Recognition of a Hyphomonadaceae ferredoxin by a nanobody

A leucine projected from a helix of the target, a ferredoxin from Hyphomonadaceae, and the starting nanobody surrounded it with side chains from CDR1, CDR2 and the framework. All structures described here were computed models of the two proteins together, and all binding outcomes were predictions drawn from them, not measurements.

Target sequence: MAYRIHIHRRSTHWAKPSEGNITLDEVKALALKYPYLDFVEREERVGIGQCCGGKVCWTDDNILMGFQFAEGQLTADYVDDETVCRALYLAGLLKAKVQGDEGEFYRAGADGVEHYKS

Starting nanobody: QVQLQESGGGVVGPGGSLRLACAFSGRTSGIRKMAWFRQTPGEERDFVAAILFSDNFTSYGDFVEGRFTITRDNAKNTVNLQMNFLKPEDTADYYCAAFRLISSRYLAQYWGQGTQVTVSS

Structure prediction before any mutation:
């Protein structure tokens, strides 16, 4: 299992959905507003754990580097410094937080991206 | 390879209505979304409205405040913007844009030449 980051409105990304969800409509609206963003509906074969909805990605980028919407969150499976910056950008637009699989939260700092664990 | 032609612009008094149309032609398969943007001289383009082709989901810029409606006419290959209760601040060039998937990983942008809307007091 690769390291992932999550864009969410909960206390932690694994908290109950009742703590807050990003909606699919919000994600679609975001992707429609900006020429640089696309919402790509995935028509994959049915399988266990298959995500419904689609991905938000930059139109000039590899779709595999996008953010998959599922269960009130956006998740990136491929994570590098650029992906974290993009996650922070989307989170700002969605009034959400960015958290990695190890529980650390990300934020923009004076000298770049910072993270911490609680 | 997508050709866009806007029409329906003109001059109208405050509170009036206009209907813009964007006819699209050429290689139109793979269009994912179409949108209207507007621009005044010296400013960046503002998002007005967009429609997602997969399910006709629509979204609007905040300033629209329910006054505009984007619709798609598949029979005529047009996307239309019904503009009601027009205000002087709606005066701008209105541009149609189409976003077409030209490969499994790349979404190309196509822009029309624009149509002027003038709301004069």
């Amino acid at each position: 299992m690769a390291y992932r980051i999550h864009i969410h409105r909960r206390s932690t990304h694994w908290a109950k959905p009742s703590e807050g969800n990003i909606t699919l409509d919000e994600v679609k609206a975001l992707a429609l507003k900006y020429p640089y963003l696309d919402f790509v509906e995935r028509e994959e074969r049915v399988g266990i754990g298959q995500c419904c909805g689609g991905k938000v990605c930059w139109t000039d980028d590899n779709i595999l580097m996008g953010f998959q919407f599922a269960e009130g969150q956006l998740t990136a499976d491929y994570v590098d410094d650029e992906t974290v910056c993009r996650a922070l950008y989307l989170a700002g637009l969605l009034k959400a937080k960015v958290q990695g699989d190890e529980g650390e939260f990300y934020r923009a700092g004076a000298d770049g991206v910072e993270h911490y664990k609680s | 390879q997508v050709q866009l032609q806007e029409s329906g612009g003109g001059v109208v008094g405050p509170g009036g209505s206009l209907r813009l149309a964007c006819a699209f032609s050429g290689r139109t398969s793979g269009i994912r979304k179409m949108a209207w943007f507007r621009q005044t001289p010296g400013e960046e383009r503002d998002f007005v409205a967009a429609i997602l082709f997969s399910d006709n989901f629509t979204s609007y810029g905040d300033f629209v405040e329910g006054r505009f409606t984007i619709t798609r006419d598949n029979a005529k290959n047009t996307v239309n913007l019904q503009m009601n209760f027009l205000k002087p601040e709606d005066t701008a060039d209105y541009y149609c844009a189409a976003f077409r998937l030209i490969s499994s990983r790349y979404l190309a942008q196509y822009w029309g030449q624009g149509t002027q809307v003038t709301v004069s007091s």

Residues are numbered sequentially along each chain, not by an antibody scheme. The leucine was target L32, and beyond its helix a loop bearing P35 led into a strand bearing D38 and V40. Each step was compared with the reference, the best design up to that point.

Step 1. The mutation L107Y replaced a CDR3 leucine that lay against target D38 and T59 and shared a backbone hydrogen bond with T59. Its predicted effect was to raise affinity. The tyrosine lost the backbone bond but kept the packing and hydrogen-bonded to D38, while binder L101 reached target I63. A ring with a hydrogen-bond donor probably suited this partly acidic surface. The variant became the reference.

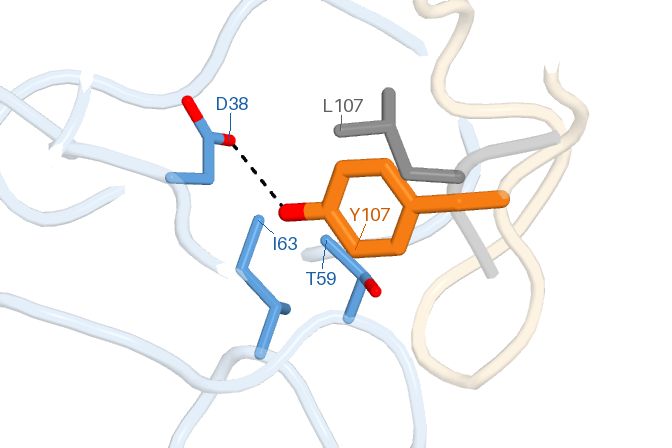
L107Y beside target D38, T59 and I63, with the old side chain in gray, the new one in orange and target residues in blue. Each close-up shows one of several predicted models, with close polar atoms joined by dashes; the text follows the consensus of the predictions, so the two can differ.

Step 2. R105G removed a CDR3 side chain that rested on target N62. On this prediction, the mutation would make binding much weaker, and it was not kept. The glycine formed a backbone hydrogen bond with target I63, binder S104 bonded to target N62, and binder Y106 met target D61 and N62. These gains did not explain the loss.

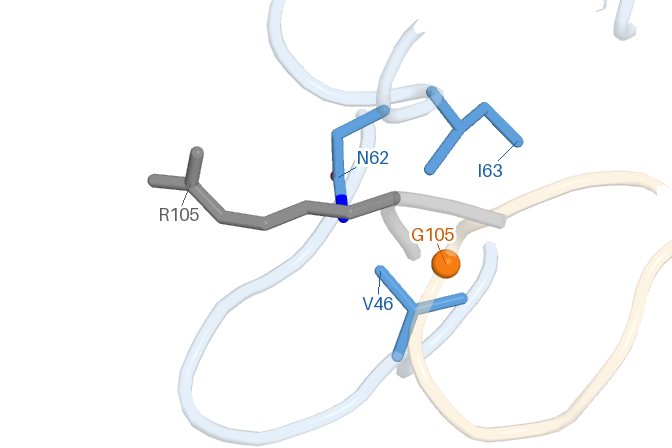
R105G near target V46, N62 and I63, with the old binder laid onto the new pose.

Step 3. R32T shortened a CDR1 residue that formed a salt bridge with target D38 and a hydrogen bond to the backbone of target F39. The variant was expected to bind more strongly than the reference. Threonine traded those links for a hydrogen bond to D38, and binder K33, L52 and S54 gained packing on target D38, F39 and E41, respectively. The smaller residue may have let its neighbors settle closer. R32T was carried forward.

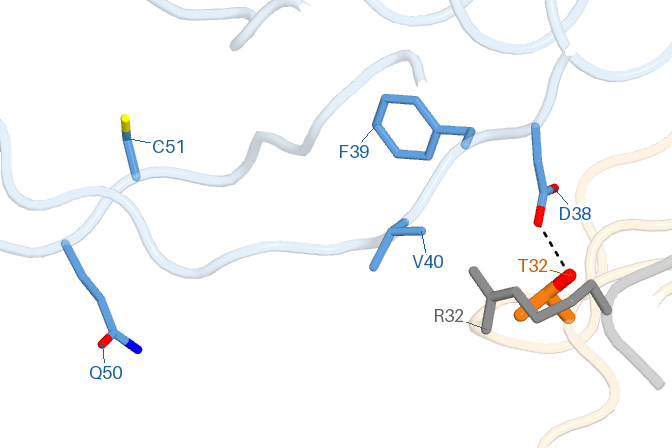
R32T with target D38, F39, V40, Q50 and C51.

Step 4. K33Y and Y107T were made together. In CDR1, K33 had touched target L32 and D38 and hydrogen-bonded to the backbone of target A31, Y34 and L37; binder Y107 had bonded to D38 and covered target T59 and I63. The pair sharply lowered predicted affinity and was dropped. No reliable binding arrangement emerged, and the effects of the two mutations could not be separated.

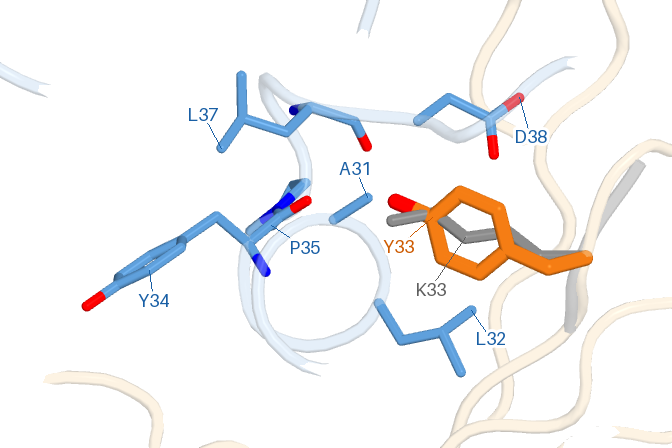
K33Y laid onto the earlier pose, among target A31, L32, Y34, P35, L37 and D38.

Step 5. I31L altered a CDR1 residue with no lasting contact to the target. By the prediction, binding would be about the same. Leucine made no steady contact either, which probably explained why the change in branching mattered so little. The reference kept I31.

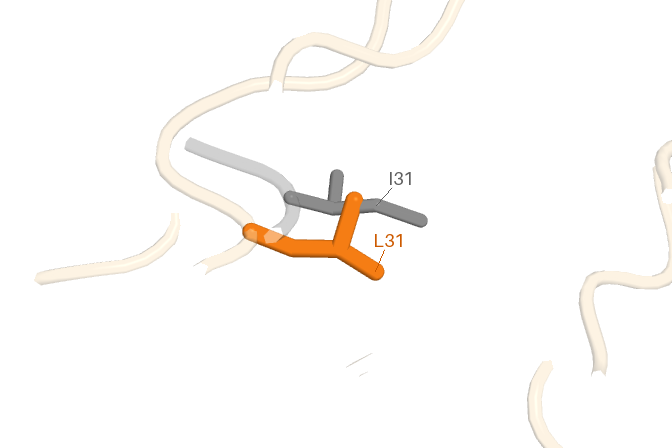
I31L, with no target residue near enough to be drawn.

Step 6. S59I enlarged a CDR2 serine that sat against target A29 and L32. The variant was predicted to bind more weakly than the reference and was set aside. Isoleucine touched the same residues, and binder K33 gained a bond to the L32 backbone, but framework F47 lost its contact with L32. The added bulk may have crowded the binder's other side chains around that leucine.

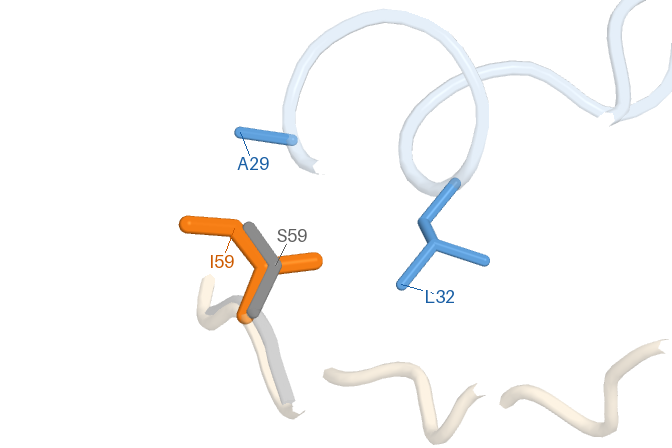
S59I beside target A29 and L32.

Step 7. F57P and F99L replaced two aromatic rings, one in CDR2 lying along target D25, K28, A29 and L32, the other in CDR3 against target P35. Together they greatly lowered computed affinity, and neither was retained. The nanobody could not be placed with confidence. Proline may have uncovered the helix and distorted CDR2, although it was never tested alone.

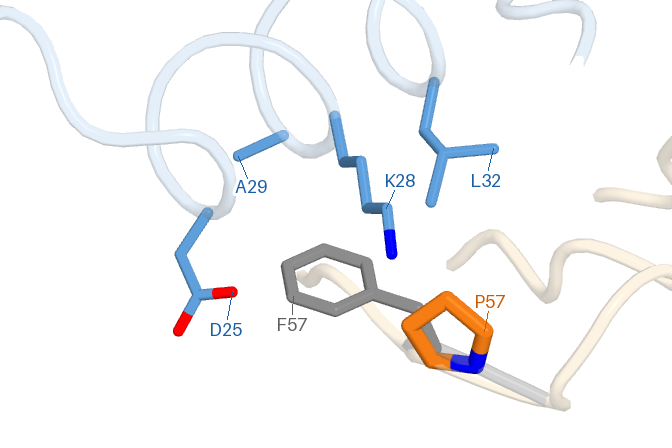
F57P laid onto the earlier pose, with target D25, K28, A29 and L32.

Step 8. K33L removed the binder amine that bonded to the backbone of target A31, Y34 and L37, and S54A removed a CDR2 hydroxyl that bonded to target E41. On this prediction, the pair would make binding far weaker. The models gave no trustworthy complex, plausibly because neither new side chain could form hydrogen bonds. The reference stood.

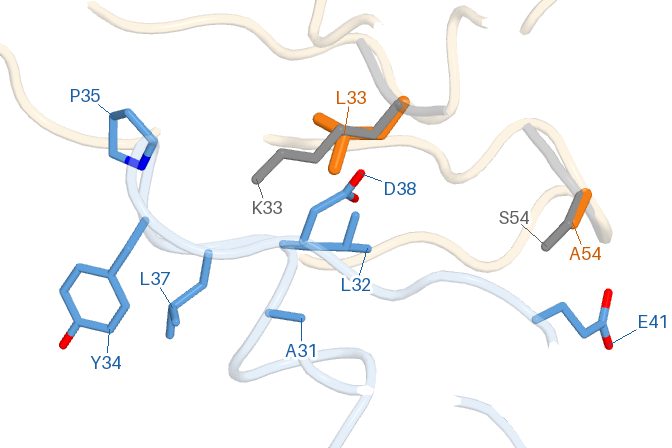
K33L and S54A laid onto the earlier pose, with target residues including A31, Y34, L37 and E41.

Step 9. K33H changed only the binder lysine, whose backbone partners lay where the target helix ended. The variant was expected to bind far more weakly than the reference, and its position on the target was uncertain. Carbonyl oxygens exposed at the end of a helix attract a positive amine, and histidine, shorter and mostly neutral, probably could not serve them in the same way. Lysine was kept.

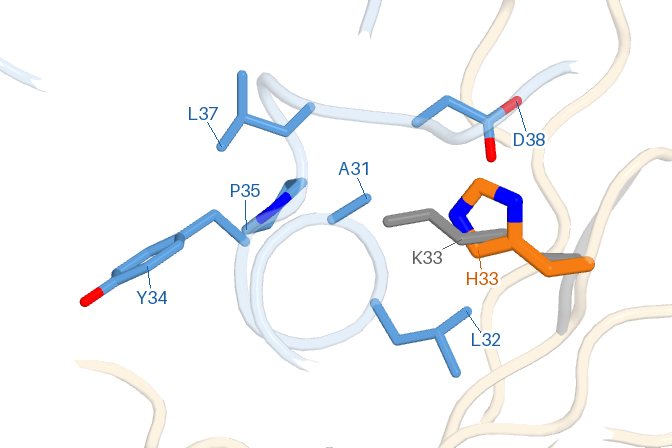
K33H laid onto the earlier pose, among target A31, L32, Y34, P35, L37 and D38.

Step 10. D55N was combined with F57P in CDR2. Binder D55 had formed a salt bridge with target K28 while lying near the like charge of target E41, and binder F57 had covered the helix. Predicted affinity fell steeply, and both mutations were discarded. No dependable complex was found. Any relief of charge repulsion was apparently outweighed by loss of the salt bridge, the change to proline, or both.

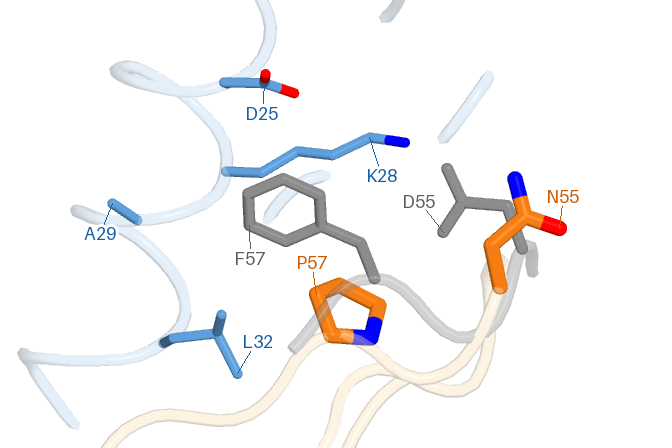
F57P and D55N with target D25, K28, A29 and L32.

Step 11. S59I and Y107E changed the serine beside target A29 and L32 and the tyrosine bonded to target D38. As modeled, they would make binding much weaker, and they were not adopted. The binding geometry remained unresolved. S59I had already been unfavorable alone, and a glutamate near D38 may have added repulsion.

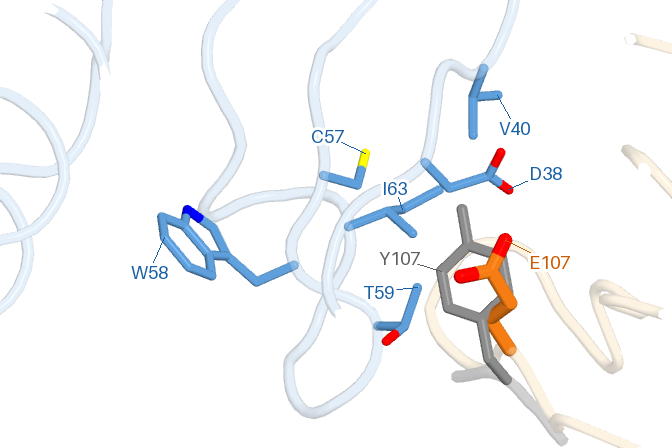
Y107E laid onto the earlier pose, with target D38, V40, C57, W58, T59 and I63.

Step 12. I51K changed a CDR2 residue that only grazed target L32, and Y107N replaced the ring lying over target D38, T59 and I63. The variant was predicted to bind far more weakly than the reference and was dropped. Asparagine still bonded to D38 and touched T59 but no longer packed against D38 or I63, while binder K51 stayed marginal. A hydrogen bond without broad packing may have been insufficient, though the lysine could also have disturbed the nanobody itself.

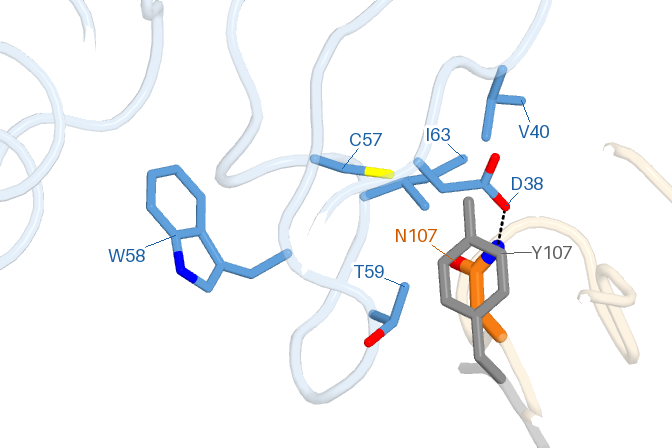
Y107N with target D38, V40, C57, W58, T59 and I63.

Step 13. L52E and S59Y altered CDR2, where the leucine had contacted target K28, L32 and F39, and the serine target A29 and L32. The computed effect was a large drop in affinity, with no convincing placement of the nanobody. A charge in a largely nonpolar contact, or a large ring in a tight space, could each have been responsible. Neither was kept.

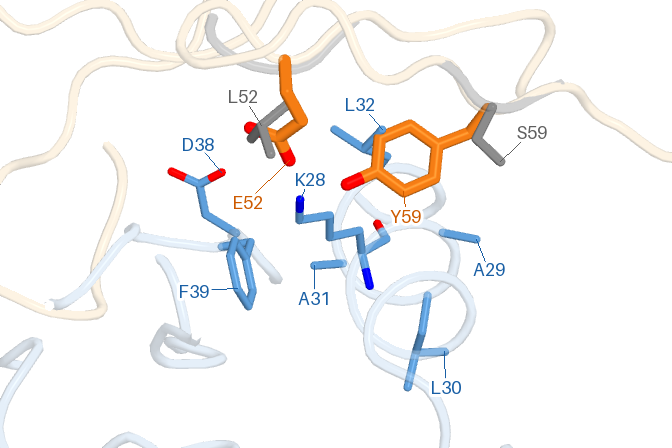
L52E and S59Y laid onto the earlier pose, with target residues including K28, A29, L32 and F39.

Step 14. F57Y added a hydroxyl to the binder ring that lay along target D25, K28, A29 and L32. On this prediction, it would make binding weaker. Tyrosine gained a hydrogen bond to the D25 backbone but lost contact with A29, suggesting that the ring had shifted out of a better fit. Phenylalanine remained.

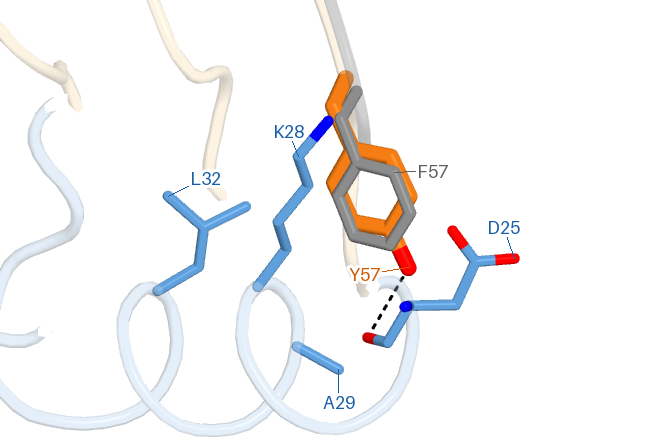
F57Y beside target D25, K28, A29 and L32.

Step 15. S59Y and Y107K again changed the binder positions facing target A29 and L32 and target D38, T59 and I63. Much weaker binding than the reference was expected, and the variant was set aside. The new tyrosine also reached target K33. The new lysine touched T59 and bonded to the backbone of target W58 and D61 but left D38 and I63, and binder K33 also lost its packing on D38. Uncovering that aspartate may have been costly, but neither mutation was isolated.

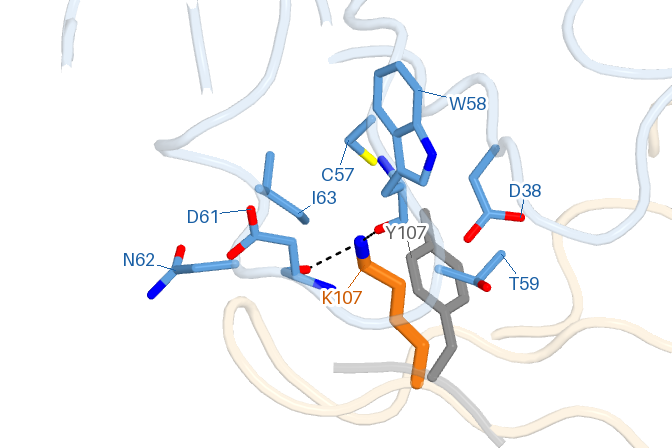
Y107K with target residues including D38, W58, T59, D61 and I63.

Step 16. F99N replaced the CDR3 ring resting on target P35. It left predicted affinity essentially unchanged. Asparagine gave up P35 to touch and hydrogen-bond to target D38, while binder Y107 lost its own bond to D38. The gains and losses seemed to cancel, and the reference kept F99.

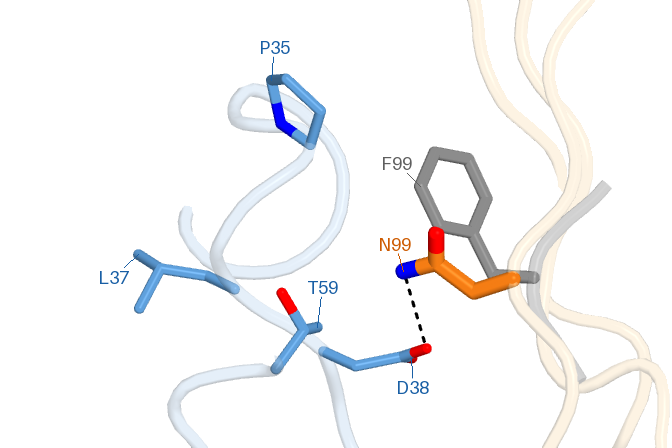
F99N with target P35, L37, D38 and T59.

Step 17. I51T changed the CDR2 isoleucine at the fringe of target L32. By the prediction, binding would be little different. Threonine was just as peripheral, so the interface probably had little to gain or lose. The mutation was not carried forward.

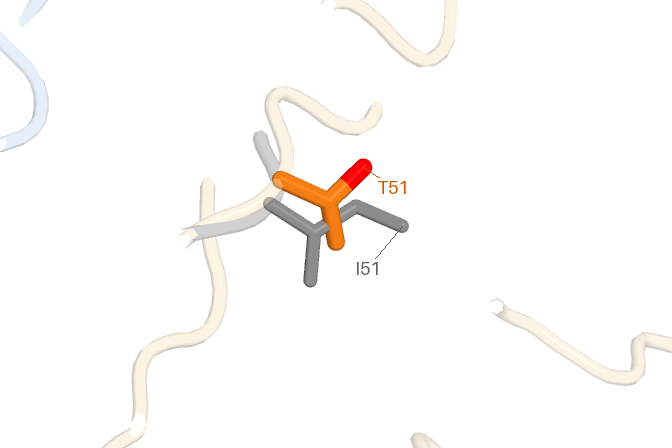
I51T, with no target residue close enough to be shown.

Step 18. R105G and Y107W were combined in CDR3. In the reference, R105 touched target N62 and shared a backbone bond with target I63, while Y107 bonded to target D38 and covered D38, T59 and I63. The variant was predicted to bind more strongly and became the reference. Tryptophan kept the tyrosine's contacts and extended to target V40 and C57, glycine kept the backbone bond, and binder S104 gained one to N62. Since R105G alone had been strongly unfavorable in an earlier design, the broader ring may have outweighed its cost or profited from a more flexible loop. Y107W was not tested alone.

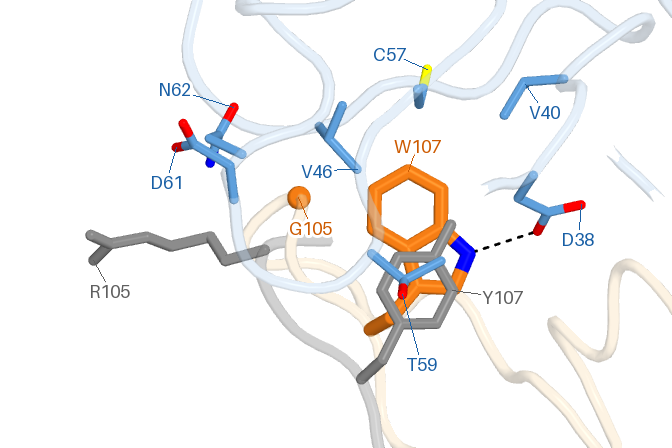
Y107W and R105G with target D38, V40, V46, C57, T59, D61 and N62.

Step 19. D55Y replaced the binder's salt-bridge partner for target K28, and L101D replaced a CDR3 leucine lying against target V40 and I63. The pair greatly lowered predicted affinity and was not kept. No well-defined complex resulted. Losing the ion pair and setting a carboxylate against nonpolar side chains were both plausible causes.

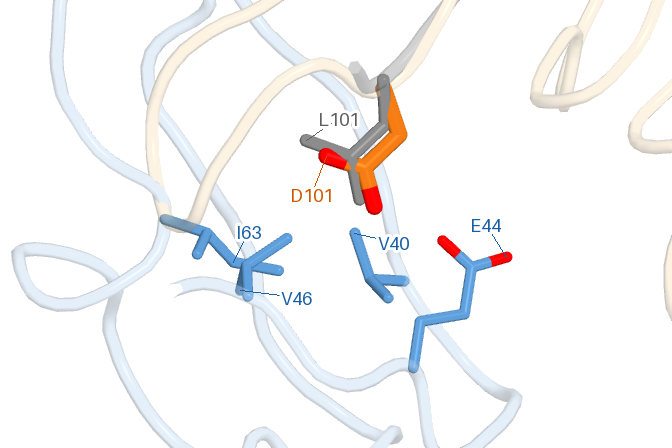
L101D laid onto the earlier pose, with target V40, E44, V46 and I63.

The best design was that of step 18. It differed from the starting nanobody by R32T, R105G and L107W, was predicted to bind far more strongly, and had a confidently modeled interface.

Final nanobody: QVQLQESGGGVVGPGGSLRLACAFSGRTSGITKMAWFRQTPGEERDFVAAILFSDNFTSYGDFVEGRFTITRDNAKNTVNLQMNFLKPEDTADYYCAAFRLISSGYWAQYWGQGTQVTVSS

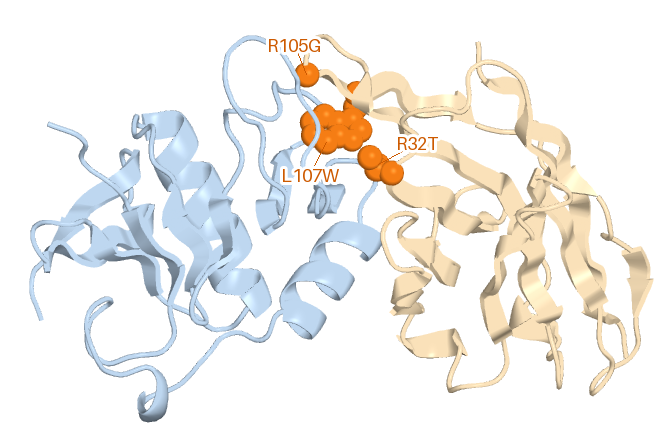
The whole final complex, with the target in pale blue, the binder in pale orange and side chains that differ from the start as orange spheres.

On the target helix, the predictions favored a close, mostly nonpolar enclosure of L32 by binder F47, A50, L52 and F57, completed by a small residue at 59. They favored lysine at binder position 33 to meet the backbone at the helix end, and every variant lacking it fared far worse. At the rim, binder D55 and S54 paired with target K28 and E41, though their separate worth was not established.

On the neighboring strands and loop, the predictions favored neutral hydrogen-bond donors for target D38: threonine rather than arginine at binder position 32, and a broad aromatic donor at 107. The best combination had tryptophan there and glycine at 105, with binder L101 covering target V40 and I63. Binder positions 31, 51 and 99 tolerated the single mutations tried. The predictions argued against bulk at 59, a hydroxyl on the ring at 57, and glycine at 105 on its own. Less certainly, because these mutations came in pairs, they also disfavored proline at 57, acidic residues at 52 or 101, and small or charged residues at 107.